# Minibinder mutations against a cupin type-2 domain-containing protein

The target was a cupin type-2 domain-containing protein from Dikarya, or possibly one domain of it.

Target sequence: MASATPDKPSVKRTILQSLPIPEFPGWESRLVLFEYPPGVAAPVHNHPVAGTGFVLEGNVASQWEGKEVELYTKGDTFVDWGTTMHLRSENTSQTEWLKFIISYVIKVGQPNVNF

Starting binder sequence: HRLTPAEQVRALAERLVELLAETSRKPGLTPDQIEDAQYNNLQELIRVFTDELGRPPTPAELREMLRLARAENIRRGRPDLLPHVNIIEGMVPN

A model of the two together, with the target as the first chain:
Amino acid sequence: MASATPDKPSVKRTILQSLPIPEFPGWESRLVLFEYPPGVAAPVHNHPVAGTGFVLEGNVASQWEGKEVELYTKGDTFVDWGTTMHLRSENTSQTEWLKFIISYVIKVGQPNVNF
Amino acid sequence: HRLTPAEQVRALAERLVELLAETSRKPGLTPDQIEDAQYNNLQELIRVFTDELGRPPTPAELREMLRLARAENIRRGRPDLLPHVNIIEGMVPN
């Protein structure tokens, strides 16, 4: 029996742009879109590098290890603290989508996630 | 009756092999799109494990899933898909 695909949608990531940085060969600026369906949360994770984010639509409850829960909404910026564990990243709406972008500088070919 | 963690790891490895085959049949994917496909595949598999077992898989469980998927791809004559497994492995901490 093949493993069933879950009925619920999951977080979707899309790399929108990868821009090599000529002054730092082997490194790039990467712009990434994240889309969370209503009520969806990302698994606990961290990242090898930090980034800066911007909420395009919706609401996110975010908690980093050692910090209080932070709430962001459309138009807010936020920091992705890199190697600090991201304990909660959740679309708290049961009806609306959450969408945000994150920009970061990273080695070409390096995934910016550890699950 | 719920699957044991080991049974779920094996089931997800089988699912991953199918997902990799599906991605390989899509023409014209850029390297970024291939990485996104593997990120999205892993995210979904973690969610399926979590829904079944009530906790996320450990890194060791994810690595075992990857080991099984590599072995099955080799058995099916698809070593060309091992770079896709390498991408997922890069998303699992040591």

All structures and binding outcomes here are predictions from a computed model of the interface, not measurements.

## Contacts from binder helices 2 and 4

Step 1 changed D to S at position 32, in helix 2 of the binder, and gave a far poorer predicted binder than the starting design, which remained the reference. D32 had rested against target I15 and formed a hydrogen bond with target S18. The variant could not be placed on the target with confidence, so its contacts are unknown. Serine is shorter and uncharged, and it may have been unable to replace the carboxylate as a partner for S18.

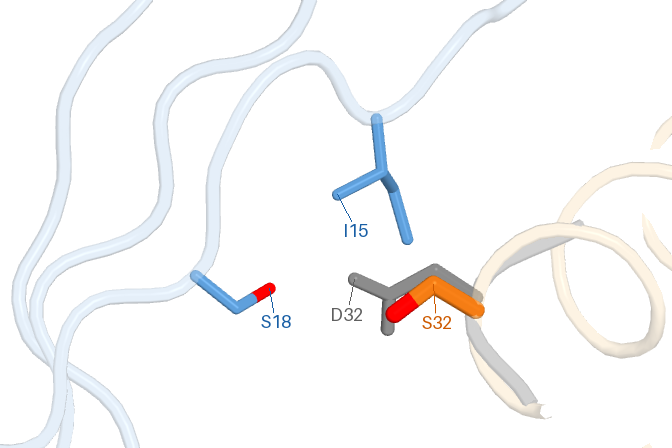
D to S at binder position 32, overlaid on the reference pose near target I15 and S18, with the old side chain in gray, the new one in orange and target residues in blue. Only one of the repeated predictions is pictured each time, with dashes for its possible hydrogen bonds; the description keeps to bonds found in a majority of the models.

In step 2, M to F at position 91, in helix 4, was predicted to boost binding. M91 had lain against target P111 and V113, with its backbone hydrogen-bonded to that of F115, the target's C-terminal residue. F91 kept these interactions and also packed against F115. The aromatic ring probably covered this nonpolar patch more fully, outweighing the loss of a salt bridge between binder E35 and target R30. This variant became the reference.

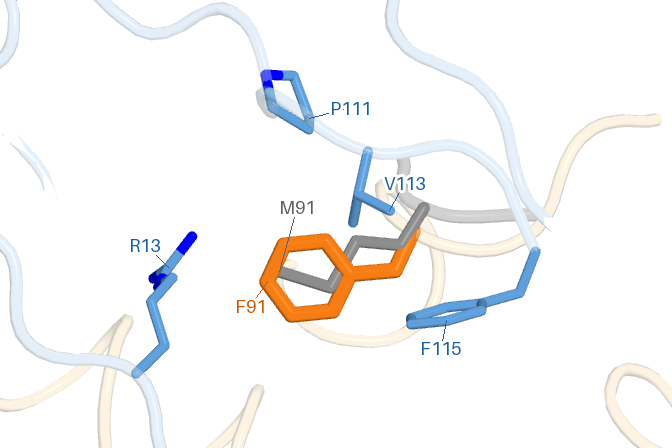
M to F at binder position 91, with target R13, P111, V113 and F115.

Step 3 combined N to T at position 40 with F to L at position 91. The pair was predicted to destabilize the complex severely and was not kept. Binder N40, in helix 2, had touched target K12 and hydrogen-bonded to the backbone of target R13, while F91 had covered the nonpolar patch. No reliable bound arrangement emerged for the variant. Threonine might have fallen short of the R13 backbone, and leucine lacks the ring, but the effects of the two mutations could not be separated.

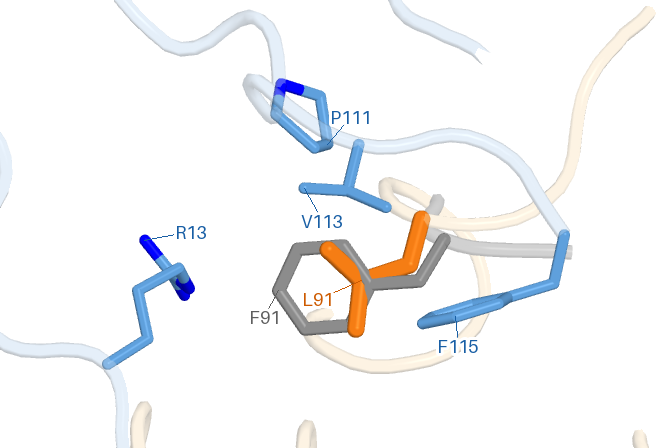
F to L at binder position 91, with target R13, P111, V113 and F115.

## The loop around target K8

With D to Y at position 51 in step 4, the modelled interaction became much weaker. D51, in helix 2, had packed against target K8 and formed a salt bridge with it. Y51 instead lay against target A4, T5 and P6. Binder Q43 also lost contact with target V11, and binder R47 lost its hydrogen bond to the backbone of target P9. The new packing apparently could not compensate for the charge pair and these neighbouring interactions, and D51 was retained.

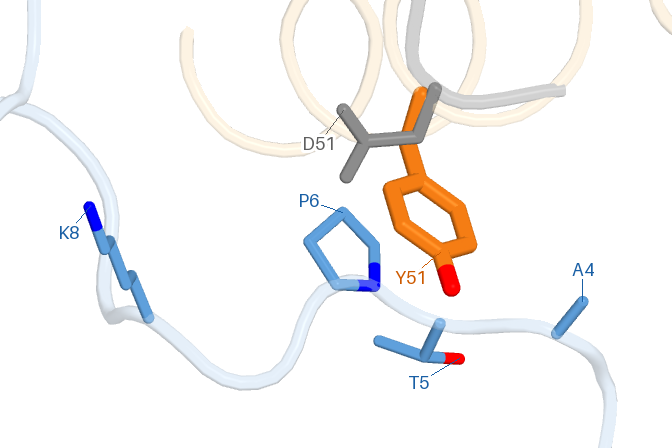
D to Y at binder position 51, with target A4, T5, P6 and K8.

Step 5 replaced R with S at position 47, one helical turn away, and produced a better predicted binder. R47 had touched target K8 and hydrogen-bonded to the P9 backbone, whereas S47 showed only the K8 contact in this model. The gain may have come from removing a positive charge beside the lysine, an unfavorable pairing seen in the starting complex. The reference now carried F91 and S47.

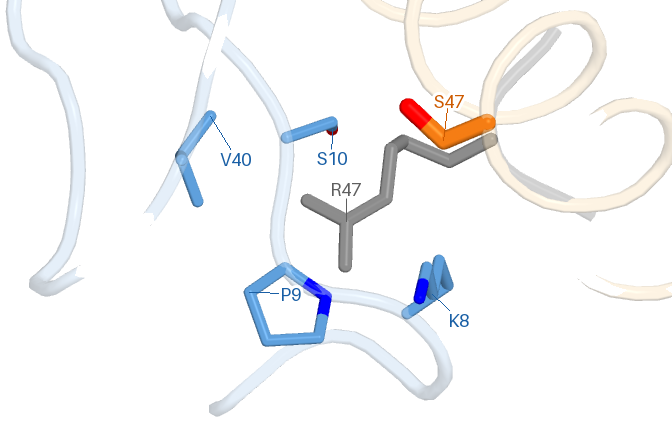
R to S at binder position 47, with target K8, P9, S10 and V40.

## Binder helix 3 and the nonpolar patch

In step 6, M to L at position 65, in helix 3, left predicted binding essentially unchanged. Neither side chain made a consistent contact with the target, so a similar result for two nonpolar residues of comparable size was reasonable. The reference kept M65.

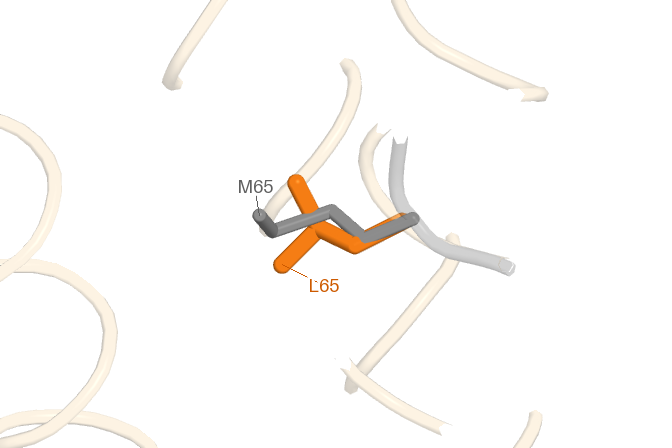
M to L at binder position 65, with no target residue close enough to be drawn.

Step 7 changed I to G at position 46, in helix 2, and the variant ranked about the same as the reference. I46 had packed against target P43 and F115. Glycine made no lasting contact, and binder Q43 also lost its contact with target P43. The packing by I46 therefore seemed dispensable in this design, although the mutation offered no advantage and was not adopted.

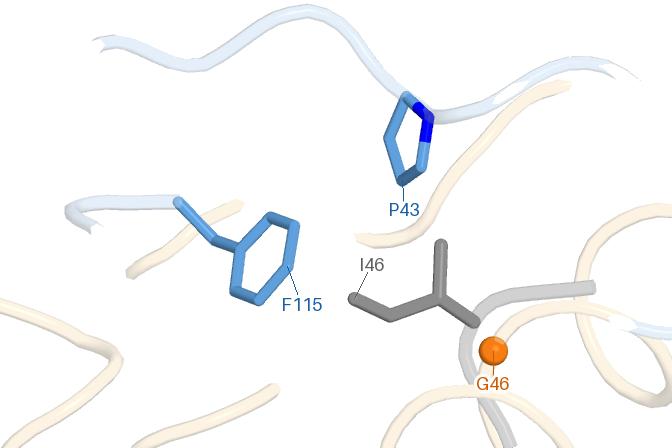
I to G at binder position 46, with target P43 and F115.

F to I at position 91, in step 8, was predicted to diminish binding sharply. I91 still touched target P111, V113 and F115 and kept the backbone hydrogen bond to F115. Elsewhere, binder Q43 came away from target V11, and binder P93 from target N114. Because the partners of position 91 were unchanged, shape may have mattered: a side chain branched close to the backbone could seat the binder less well than a flat ring or a flexible methionine. F91 stayed.

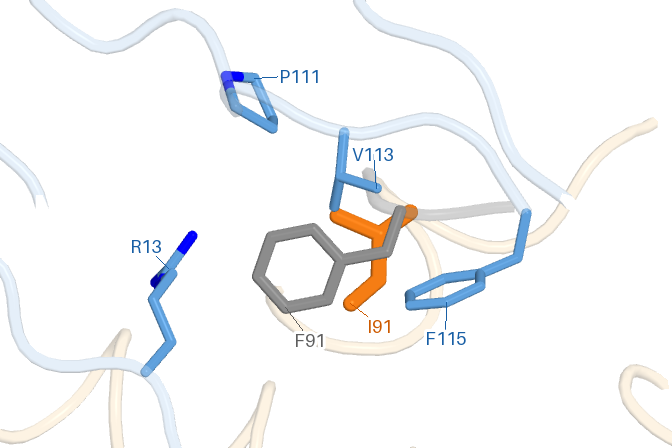
F to I at binder position 91, with target R13, P111, V113 and F115.

Step 9 tested I to V at position 46, which ranked far worse and was discarded. Valine kept the contact with target P43 but no longer reached F115, and binder E35 stopped packing against target R13. Lost packing at position 46 could not by itself account for the result, since glycine had given up more without a penalty. The contacts left this difference unexplained.

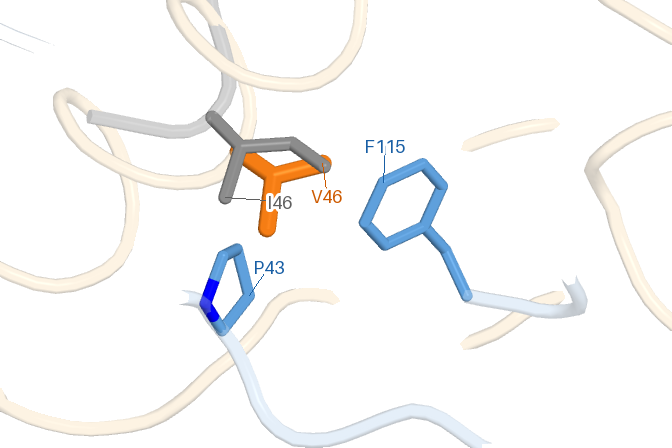
I to V at binder position 46, with target P43 and F115.

## The polar face of binder helix 2

Step 10 changed D to G at position 36 and yielded a much poorer predicted binder. D36 had formed a salt bridge with target R13, packed against T14 and I15, and hydrogen-bonded to the I15 backbone. The variant had no dependable docked position. Glycine cannot supply those side-chain interactions and also tends to loosen a helix, so either effect could have contributed. The reference was unchanged.

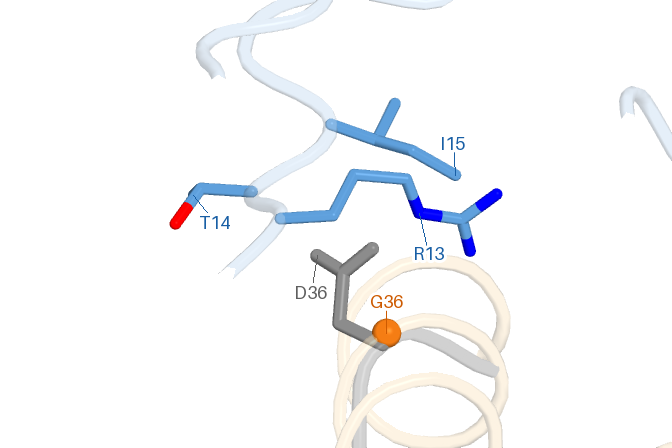
D to G at binder position 36, overlaid on the reference pose near target R13, T14 and I15.

Step 11 paired S to Q at position 47 with I to L at position 88. Together they were predicted to destabilize the complex greatly, and neither was carried forward. S47 had touched target K8, while I88, in helix 4, had no persistent target contact. The variant's placement was too uncertain to show new contacts. Glutamine might have fitted poorly at the interface, or leucine might have altered the binder's own packing, but neither could be singled out.

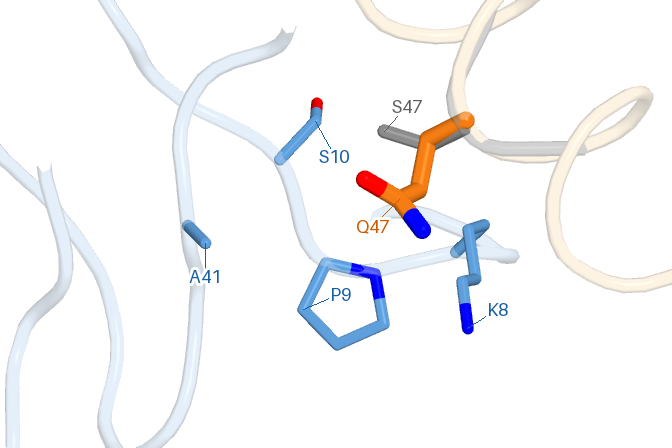
S to Q at binder position 47, overlaid on the reference pose near target K8, P9, S10 and A41.

In step 12, S to E at position 47 made no appreciable difference to the modelled interaction. E47 kept the contact with target K8 and also touched S10, but formed no salt bridge with the lysine. A longer side chain could thus be accommodated. With glutamate matching serine and serine outranking arginine, avoiding positive charge appeared more useful here than adding negative charge. S47 remained in the reference.

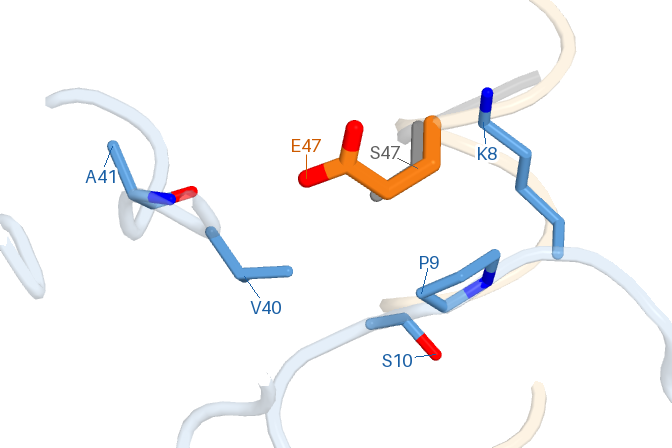
S to E at binder position 47, with target K8, P9, S10, V40 and A41.

## The target's C-terminus and the surrounding binder helices

Step 13 introduced L to A at position 81 and P to G at position 93, and the modelled interaction grew stronger. Position 81, in helix 4, had no regular contact with the target before or after. In the binder's C-terminal loop, P93 had rested against target N114, whereas G93 formed a backbone hydrogen bond with the backbone of target F115. Unlike proline, glycine has an amide hydrogen and considerable backbone freedom, which may have allowed this bond. Neither mutation was tested alone, so the gain belonged to the pair, and both entered the reference.

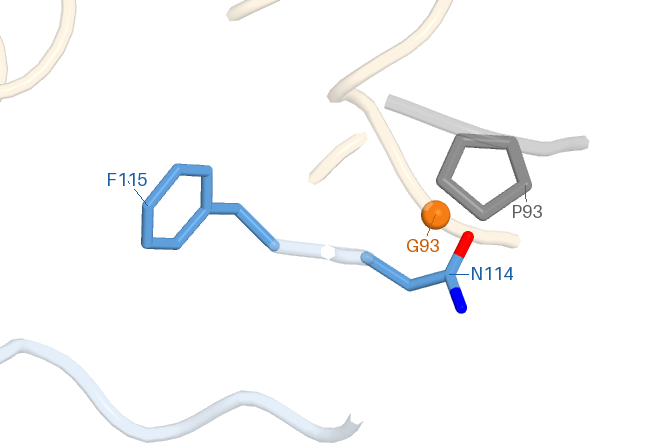
P to G at binder position 93, with target N114 and F115.

P to L at position 59, in helix 3, gave a poorer predicted binder in step 14. Both residues only grazed target F115, but in the variant binder I46 lost its contact with that residue. Replacing the rigid proline may have shifted the neighbouring helices, although the contacts offered no firm explanation. P59 was kept.

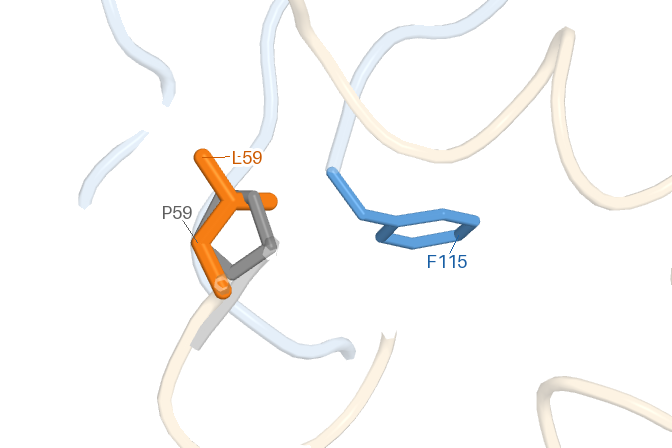
P to L at binder position 59, with target F115.

Step 15 changed Q to V at position 43, in helix 2, and was predicted to diminish binding greatly. Binder Q43 had spanned target V11, P43 and F115, while the shorter valine missed V11. Binder N86 gained hydrogen bonds to target N114 and the F115 backbone. However, binder E35 lost its packing on target R13, binder F91 left target P111, and binder S47 lost a hydrogen bond it made to the target P9 backbone in this reference. These scattered changes suggested that the binder had shifted without the reach of glutamine. The mutation was rejected.

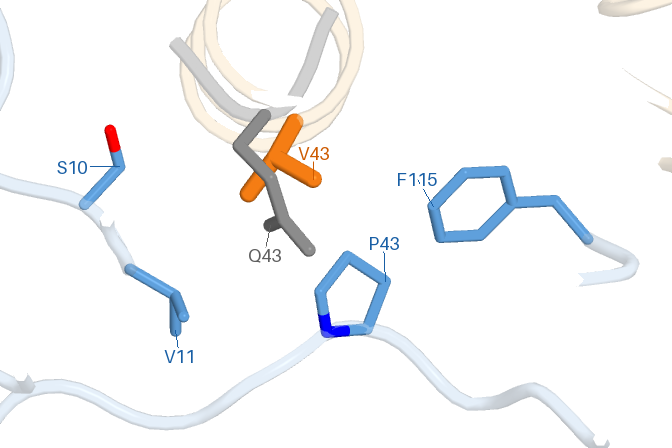
Q to V at binder position 43, with target S10, V11, P43 and F115.

Step 16 retested M to L at position 65 in the updated reference, and it again ranked about the same. Both residues still lacked a stable contact with the target, and M65 was retained.

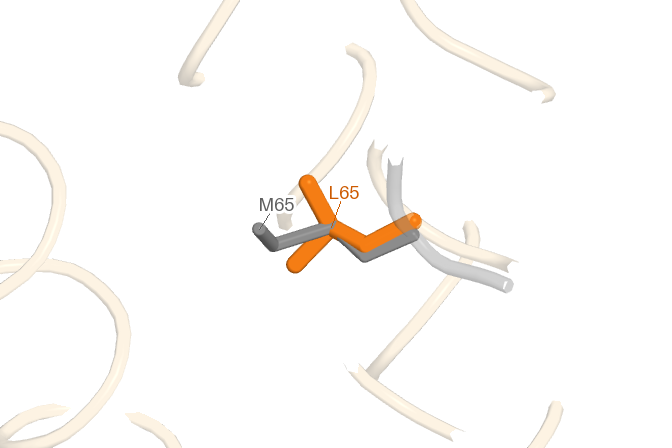
M to L at binder position 65 in the updated reference, with no target residue near enough to be drawn.

## The resulting interface

The best design was the reference established in step 13. It carried R to S at position 47, L to A at position 81, M to F at position 91 and P to G at position 93. It was a far better predicted binder than the starting design, and its interface was modelled with confidence.

Final binder sequence: HRLTPAEQVRALAERLVELLAETSRKPGLTPDQIEDAQYNNLQELISVFTDELGRPPTPAELREMLRLARAENIRRGRPDALPHVNIIEGFVGN

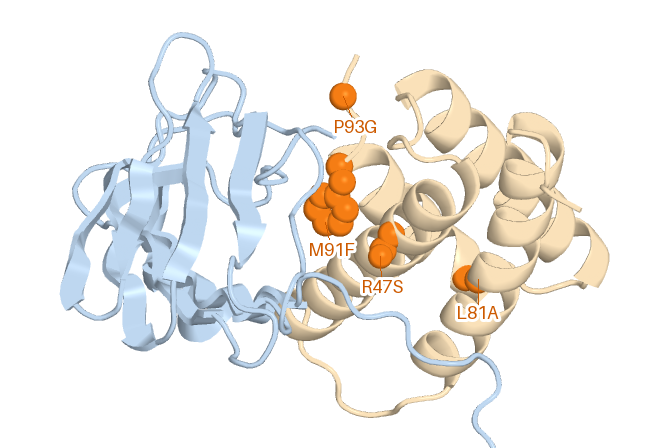
The whole final complex, with the target in pale blue, the binder in pale orange and side chains that differ from the start as orange spheres.

The predictions favored a binder whose helix 2 presented polar side chains to the target strand around R13. Aspartate was preferred at position 32, beside target I15 and S18, and at position 36, against target R13 and the I15 backbone. Binder E35 and N40 also engaged R13, and Y39 bridged it to target F34, V113 and F115, though none of these was mutated alone. Further along the helix, the predictions favored the reach of glutamine at position 43, serine or glutamate at position 47, and aspartate at position 51 to pair with target K8.

At the target's C-terminus, they favored an aromatic ring at binder position 91 over target P111, V113 and F115, with backbone hydrogen bonds to F115 from F91 and G93. The support for G93 came only in combination with A81. Proline was preferred at position 59, while position 65 accepted methionine or leucine.

The predictions argued against shortening D32 or D36, placing arginine beside target K8, or trading the D51 salt bridge for aromatic bulk. They also disfavored valine at positions 43 and 46 and isoleucine at position 91, even though these nonpolar side chains faced a nonpolar surface.